Designing a minibinder for a winged helix-turn-helix protein

The target is a winged helix-turn-helix domain-containing protein from Pseudomonadota.

Target sequence: QARTLSVDGKPATLSSSEFALLKIFVNHALRTLTRKRLLELLHGPEYDGTDRGIDVQVWRLRRILETDPSTPRFIQTVRGRGYVFVPDGEAHAQT

Starting binder: DEEEEKEELLKEIEKAIKIFKRMAKNGSPELRKKAQNAIKLLKRIKKKIKSKKFDRRQVIVGLLILVVLFLDLIIKYLKEKEEKKKKKKKNQ

This is the structural model for those sequences.
Amino acid sequence: QARTLSVDGKPATLSSSEFALLKIFVNHALRTLTRKRLLELLHGPEYDGTDRGIDVQVWRLRRILETDPSTPRFIQTVRGRGYVFVPDGEAHAQT
Amino acid sequence: DEEEEKEELLKEIEKAIKIFKRMAKNGSPELRKKAQNAIKLLKRIKKKIKSKKFDRRQVIVGLLILVVLFLDLIIKYLKEKEEKKKKKKKNQ
Repeated sequence: QARTLSVDGKPATLSSSEFALLKIFVNHALRTLTRKRLLELLHGPEYDGTDRGIDVQVWRLRRILETDPSTPRFIQTVRGRGYVFVPDGEAHAQT
Repeated sequence: DEEEEKEELLKEIEKAIKIFKRMAKNGSPELRKKAQNAIKLLKRIKKKIKSKKFDRRQVIVGLLILVVLFLDLIIKYLKEKEEKKKKKKKNQ
């Protein structure tokens, strides 16, 4: 189910998958989520697909949120662990 | 313009915090905890947005966070309010 957002005169549309991922990140703000955990939250605990699909979905969400998705401020990569949503774009301290 | 976008978002965040504070006082234990967490998150964003340097991406992210929190909390609040209304009517 797609969600349409408007930023003062410029509408922005998130796909249902992008919105679902954003919702997960907002509800787990500042907590590092592994790729496996992200997939469980998106698809349920019985999901056994590859976790490489999550990297694509994160990249697509970063294109909406970040000035430069390759140097992200809000959805940061925690090397060796996964991803963390940093609501104010500041440097992250791992929880 | 940029300052108007910032000020409009700040006003909406303040409105949301007031609504969520009522939920933190009057809701179910689950709703109260979710409202308290949402208030903490919005205050963190509010502080960042109030910095003197305009940051368009922070405004966009702040708006998206606000929408997510509204959808989660307002819908749950309204459902709980309707359930209480049905129980009161049934008991009469």

All structures and binding effects here are computed rather than measured, and only experiments could confirm them.

Variant 1. The starting binder is the first template. Its Glu5 lies near target Asp8, Gln58 hydrogen-bonds to the target's Pro87 backbone, Val68 rests against target Phe19, Leu22, Lys23 and Val26, and Asp72 pairs with that lysine. Does Glu5→Ala/Gln58→Thr/Val68→Ile/Asp72→Ser damage predicted binding?

Result: It does; predicted binding suffers. Ile68 keeps the same neighbours and Thr58 bonds to target Arg73, but the backbone bond and the salt bridge disappear. Those losses may outweigh the relief of repulsion at position 5.

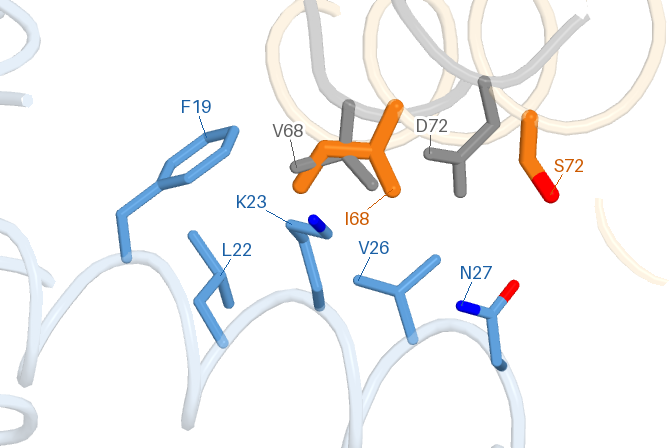
Val68→Ile/Asp72→Ser beside target Phe19, Lys23 and Asn27, with old side chains gray, new ones orange and target residues blue. Dashes in these pictures mark polar contacts in a single prediction; a bond that most other predictions lack is treated as absent in the text.

Variant 2. Binder Arg44 forms a salt bridge with target Asp88, Leu64 touches target Leu5, and Glu8 has no regular partner. Which direction does predicted binding move with Glu8→Gln/Arg44→Tyr/Leu64→Asp?

Result: Sharply downward, with no reliable placement of the binder. Removing a charge pair while putting an acid against a hydrophobic surface is a plausible cause.

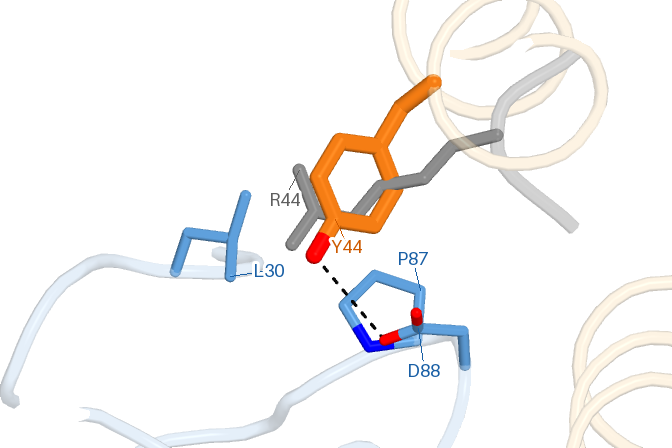
Arg44→Tyr with target Leu30, Pro87 and Asp88.

Variant 3. Binder Leu41 touches target Pro87, Lys48 pairs with target Glu90, and Arg57 and Gln58 both hydrogen-bond to the target's backbone. Is Leu41→Ile/Lys48→Leu/Arg57→Asp/Gln58→Ile harmful or helpful to the modelled complex?

Result: Very harmful, and the docking becomes uncertain. The replacements probably cannot sustain those polar links.

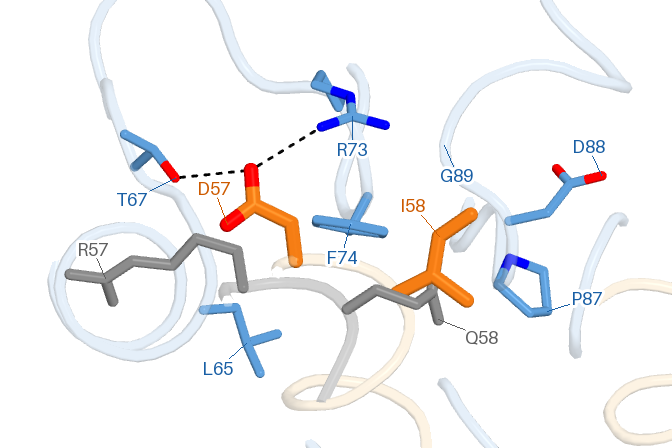
Arg57→Asp/Gln58→Ile with target Thr67, Phe74, Pro87 and Asp88.

Variant 4. Binder Arg57 lies along target Glu66, Thr67 and Phe74, Gln58 meets target Phe74 and Asp88, and Ile60 touches target Val7. Is predicted binding impaired by Arg57→Lys/Gln58→Glu/Ile60→Ala?

Result: Yes, impaired. Lys57 retains a bond to the target's Ile64 backbone and Glu58 pairs with target Arg73, but both leave Phe74, and Ala60 has no lasting contact. The new salt bridge apparently cannot repay the lost packing.

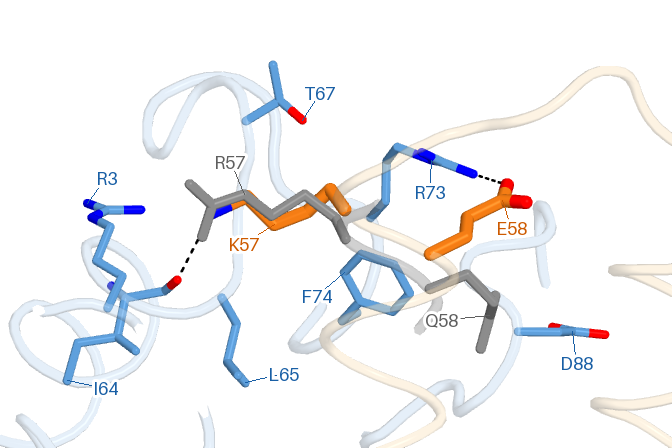
Arg57→Lys/Gln58→Glu with target Ile64, Arg73 and Phe74.

Variant 5. Binder Val61 sits on target Leu65 and Phe74, and Ile65 on target Val26, Phe85 and Pro87. Binder Leu41 shares that proline, while Val67 grazes target Leu5. Suppose Leu41→Tyr/Val61→Ile/Ile65→Leu/Val67→Trp were present. Would a poorer binder be predicted?

Result: Yes, a much poorer one, without a dependable bound arrangement. Larger or differently branched side chains may crowd this surface despite their hydrophobic character.

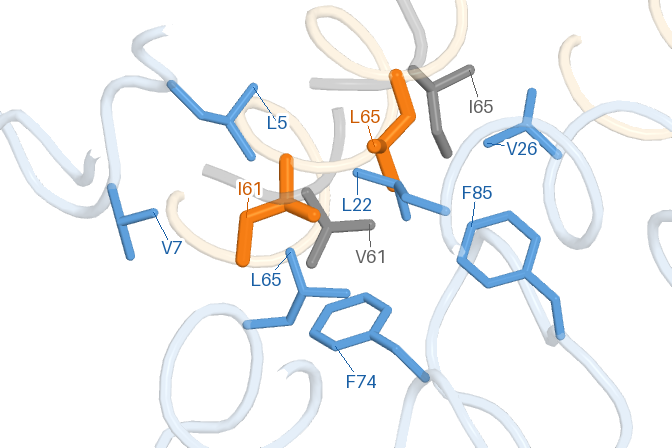
Val61→Ile/Ile65→Leu with target Val26, Leu65, Phe74 and Phe85.

Variant 6. Binder Gln58 bonds to the target's Pro87 backbone, Val67 brushes target Leu5, and Leu69 touches target Val26. Which tag fits the prediction for Gln58→Leu/Val67→Leu/Leu69→Phe: better, worse or tie?

Result: Worse. Leu67 reaches target Phe19, Phe69 stays on Val26, and Leu58 still meets target Phe74 and Asp88. Leucine's side chain cannot hydrogen-bond, which may contribute, as may the bulk of Phe69.

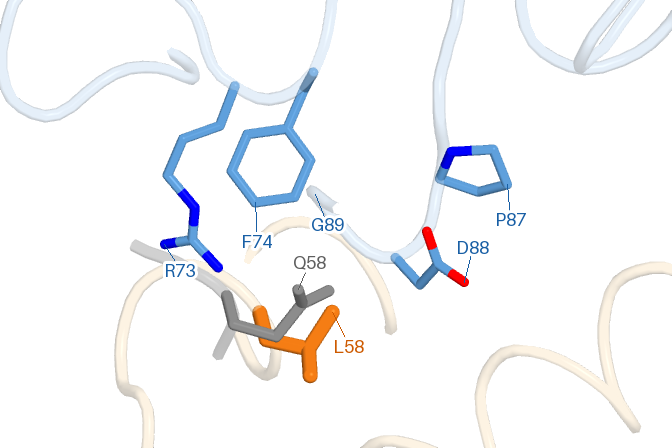
Gln58→Leu with target Phe74, Pro87 and Asp88.

Variant 7. Binder Arg57 bonds to the target's Ile64 backbone, Val68 faces the target helix bearing Phe19 and Val26, and Phe70 makes no regular contact. Does Arg57→Ala/Val68→Ile/Phe70→Tyr damage predicted binding?

Result: It doesn't; predicted binding improves, and this variant becomes the template. Ala57 touches only target Phe74, Ile68 keeps valine's partners, and Tyr70 stays off the interface. Isoleucine may fill its patch better, but it also appears in the losing variant 1, so its share is uncertain.

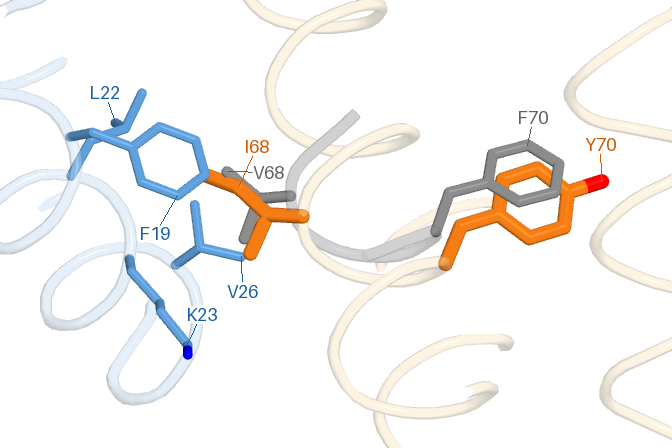
Val68→Ile/Phe70→Tyr with target Phe19, Leu22, Lys23 and Val26.

Variant 8. The new template's Gln58 still engages target Phe74, Pro87 and Asp88, while its Glu2, Lys47 and Val59 lack lasting partners. Which direction does predicted binding move with Glu2→Leu/Lys47→Arg/Gln58→Thr/Val59→Leu?

Result: Nowhere; it stays roughly flat, and the template is kept. Thr58 only skims target Arg73 and Phe74, and the other replacements remain out of contact. A new hydrogen bond from binder Asp55 to target Thr67 may help compensate.

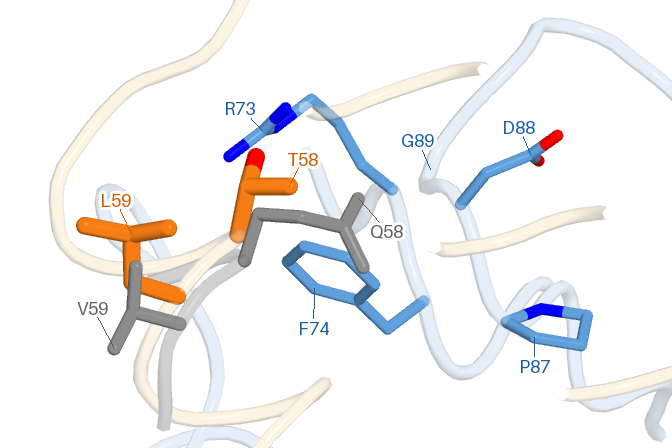
Gln58→Thr/Val59→Leu with target Arg73, Phe74 and Pro87.

Variant 9. Binder Gln58 bonds to the target's Pro87 backbone, Ile60 touches target Val7, and Ile65 covers target Val26, Phe85 and Pro87. Binder Val67 is now unengaged. Is Gln58→Asn/Ile60→Lys/Ile65→Thr/Val67→Arg harmful or helpful to the modelled complex?

Result: Helpful, and all four mutations join the template. Asn58 hydrogen-bonds to the target's Arg73 and Asp88 backbone, and Lys60 to its Ile64 backbone. Thr65 makes only light contact and Arg67 none that lasts, while binder Val61 gains target Pro87. The new hydrogen bonds plausibly outweigh the packing given up.

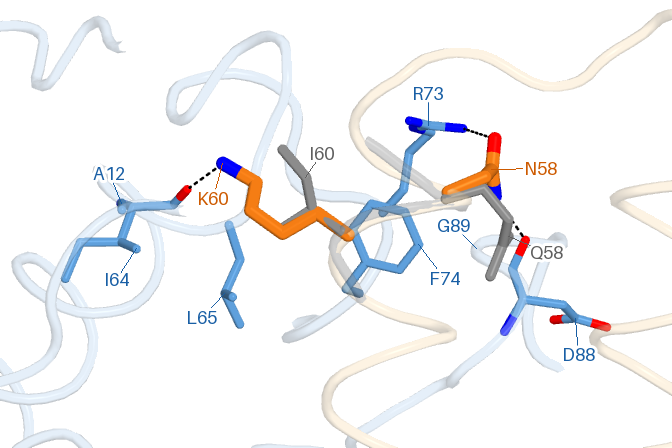
Gln58→Asn/Ile60→Lys with target Ile64, Arg73 and Asp88.

Variant 10. Binder Val61 now nestles among target Leu65, Phe74, Phe85 and Pro87. Binder Leu64 touches target Leu22, and Arg44 pairs with target Asp88. Is predicted binding impaired by Arg44→His/Val61→Asp/Leu64→Trp?

Result: Yes, severely, and no trustworthy complex emerges. Burying aspartate in a hydrophobic hollow is probably costly, though the bulky tryptophan and the missing arginine could also matter.

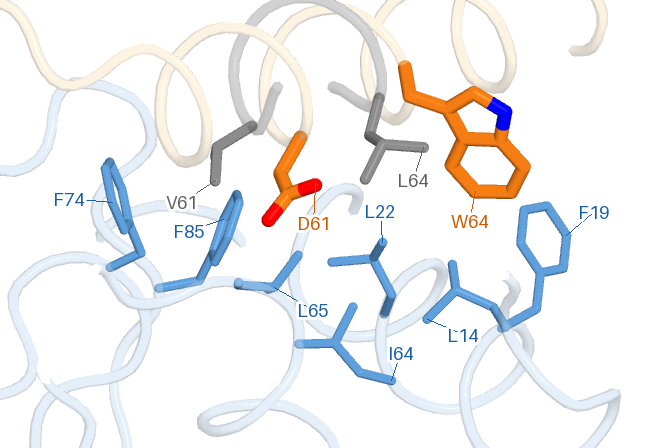
Val61→Asp/Leu64→Trp, overlaid on the template's pose, with target Leu22, Leu65 and Phe74.

Variant 11. Binder Asp55, in a loop, links to target Thr67 and Arg73. Binder Lys60 bonds to the target's Ile64 backbone, Leu69 touches target Val26, and Glu5 is free. Suppose Glu5→Tyr/Asp55→Tyr/Lys60→Tyr/Leu69→Tyr were present. Would a poorer binder be expected?

Result: Yes, a far poorer one, whose position is unresolved. Tyrosine cannot replace the aspartate's salt bridge, and several large rings may be hard to accommodate.

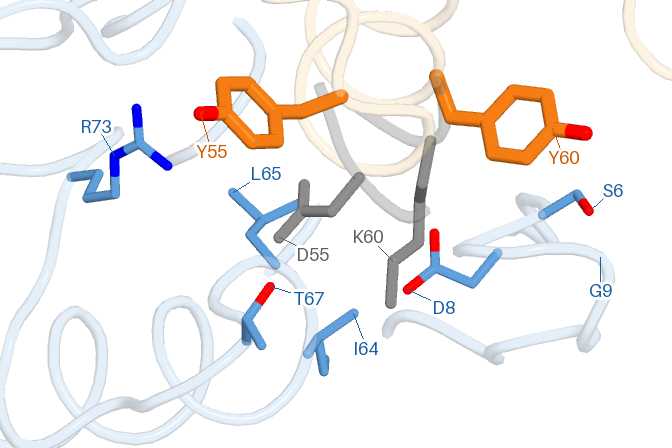
Asp55→Tyr/Lys60→Tyr with target Ile64, Thr67 and Arg73.

Variant 12. Binder Leu41 meets target Ala29 and Leu30, Ala57 touches target Phe74, Lys60 bonds to the target's backbone, and Asp72 engages target Lys23 and Asn27. Is the prediction for Leu41→Asp/Ala57→Val/Lys60→Pro/Asp72→Gln better, worse or a tie?

Result: Much worse, with no convincing docking. Proline probably distorts the binder's third helix, which carries most of the interface, and neutral Gln72 cannot form a salt bridge.

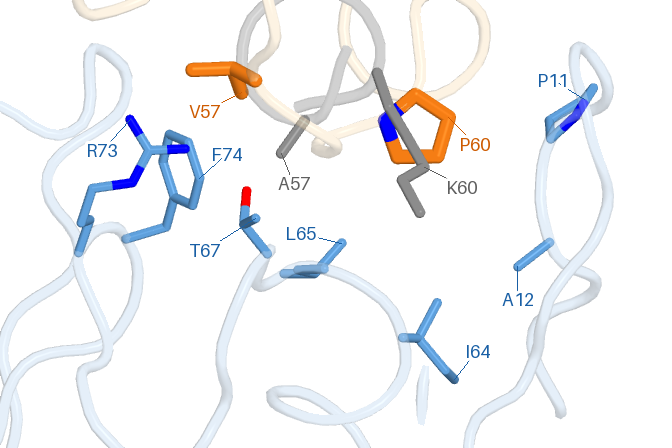
Ala57→Val/Lys60→Pro, overlaid on the template's pose, with target Ile64 and Phe74.

Variant 13. Binder Arg44 and Asp72 pair with target Asp88 and Lys23 respectively. Binder Thr65 skims target Val26, Phe85 and Pro87, and Ile68 covers the target's Phe19 patch. Does Arg44→Met/Thr65→Tyr/Ile68→Glu/Asp72→Trp damage predicted binding?

Result: It does; predicted binding suffers greatly, and the new contacts cannot be trusted. Removing both charge pairs while placing glutamate on a largely hydrophobic patch is a likely explanation.

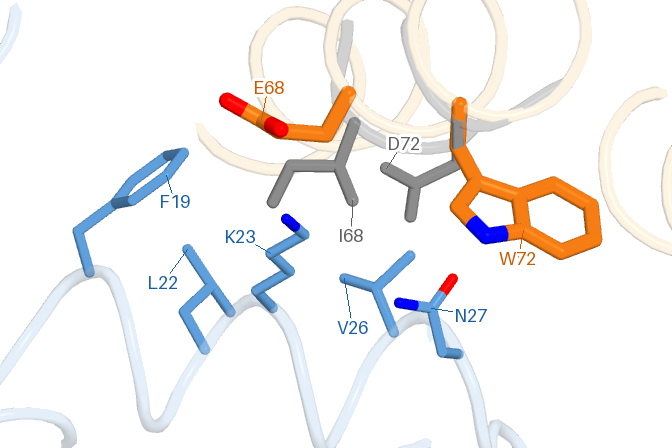
Ile68→Glu/Asp72→Trp, overlaid on the template's pose, with target Phe19, Lys23 and Asn27.

Variant 14. Binder Ile45 rests on target Pro87, Val61 fills the hollow by target Phe74, and Ile68 lies against target Phe19, Leu22, Lys23 and Val26. Which direction does predicted binding move with Ile45→Pro/Val61→Phe/Ile68→Arg?

Result: Steeply downward, leaving the binding geometry undetermined. Proline may break the second helix, phenylalanine may overfill the hollow, and arginine would bring a like charge near Lys23.

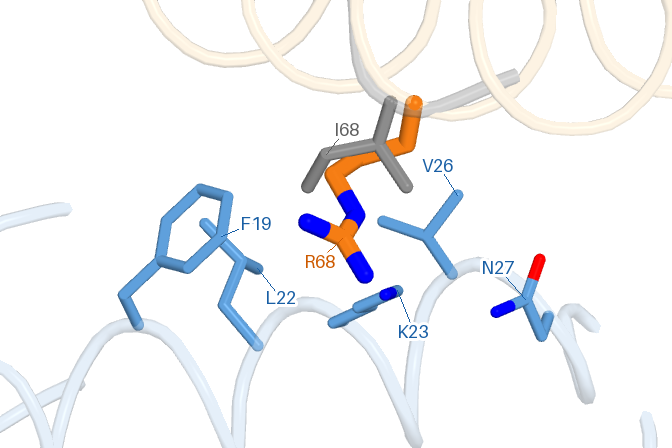
Ile68→Arg, overlaid on the template's pose, with target Phe19, Leu22 and Lys23.

Variant 15. Binder Val61 and Ile68 occupy the hydrophobic sites by target Phe74 and Phe19, while Asp72 holds target Lys23 and Asn27. Is Val61→Ser/Ile68→Glu/Asp72→Trp harmful or helpful to the modelled complex?

Result: Very harmful; the binder cannot be placed reliably. Unlike variant 13, this one retains Arg44, suggesting that the arginine cannot make up for polar residues at both sites and the loss of Asp72.

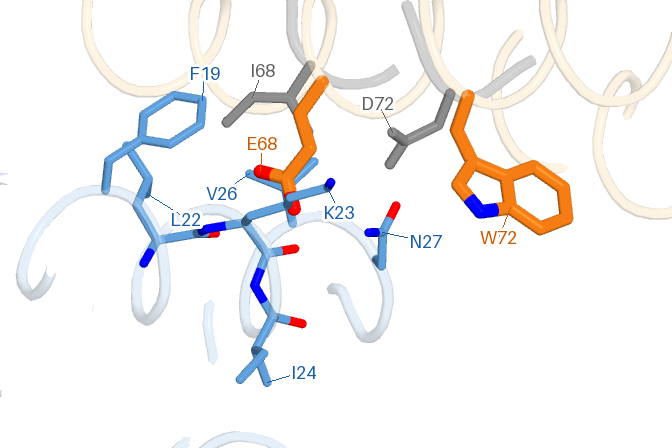
Ile68→Glu/Asp72→Trp, overlaid on the template's pose, with target Lys23, Val26 and Asn27.

Variant 16. Binder Arg44 and Asn58 both engage target Asp88, Val61 sits by target Phe74, and Leu69 touches target Val26. Is predicted binding impaired by Arg44→Glu/Asn58→Gln/Val61→Ile/Leu69→Met?

Result: Yes, greatly. Ile61 and Met69 keep the old partners, but Glu44 disengages, plausibly repelled by Asp88, and Gln58 keeps the backbone bond while losing target Arg73. Binder Lys60 trades its backbone bond for a salt bridge with target Asp8, and Asp55 loses its bond to target Thr67, so a disrupted polar network may be responsible.

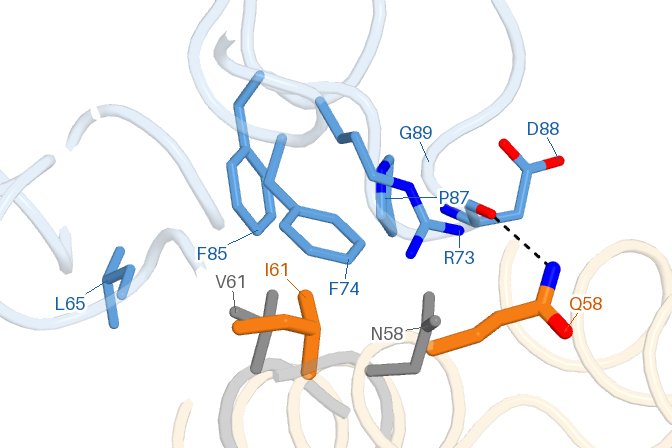
Asn58→Gln/Val61→Ile with target Arg73, Phe74, Phe85 and Asp88.

Variant 17. Binder Leu41 rests on target Ala29 and Leu30, Arg56 grazes target Asp8, and Ile68 covers the target's Phe19 patch. Which tag fits the prediction for Leu41→Met/Arg56→Ala/Ile68→Val: better, worse or tie?

Result: Worse, by a wide margin. Val68 keeps the same neighbours, but the binder shifts and Met41 and Ala56 make no lasting contact. Binder Arg44 and Ile45 also lose their packing against target Leu30, Asp88 and Pro87. Loosening of the second helix probably matters, though the contacts do not reveal which mutation triggers it.

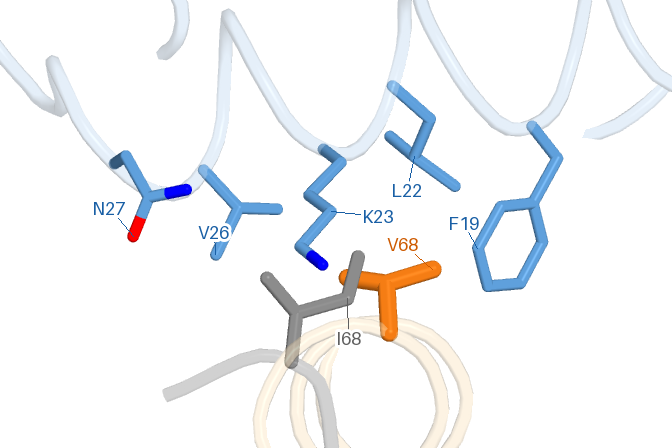
Ile68→Val with target Phe19, Leu22, Lys23 and Val26.

The best predicted design is variant 9, which carries Arg57→Ala/Gln58→Asn/Ile60→Lys/Ile65→Thr/Val67→Arg/Val68→Ile/Phe70→Tyr and has a confidently modelled interface.

Final binder: DEEEEKEELLKEIEKAIKIFKRMAKNGSPELRKKAQNAIKLLKRIKKKIKSKKFDRANVKVGLLTLRILYLDLIIKYLKEKEEKKKKKKKNQ

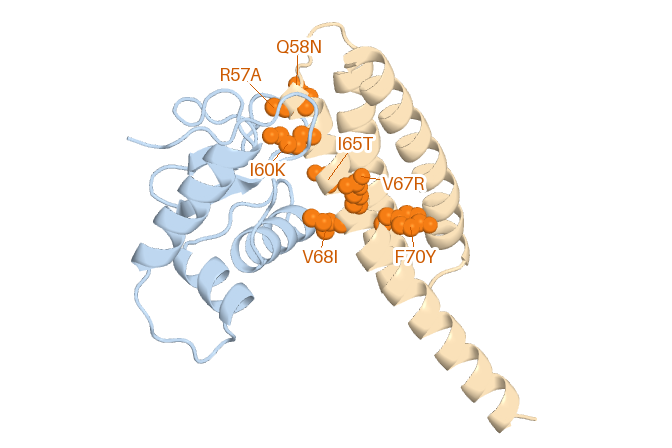
The whole final complex, with the target pale blue, the binder pale orange and side chains that differ from the start as orange spheres.

The predictions favor a binder whose third helix presents moderately sized aliphatic side chains: Val61 among target Leu65, Phe74, Phe85 and Pro87, and Leu64, Ile68 and Leu69 along the target helix bearing Phe19, Leu22 and Val26. The second helix adds Leu41 against target Ala29 and Leu30, and Ile45 against target Pro87.

Around this core they favor complementary charges, with binder Arg44, Lys48, Asp55 and Asp72 facing target Asp88, Glu90, Arg73 and Lys23 respectively. Binder Asn58 and Lys60 donate hydrogen bonds to the target's backbone, while alanine suffices at 57 and threonine at 65.

They disfavor variants with charged residues at 61, 64 or 68, large rings in the core, prolines in the contacting helices, or replacements for Arg44 or Asp72. Because every variant combines several mutations, each of these single-position preferences remains an inference.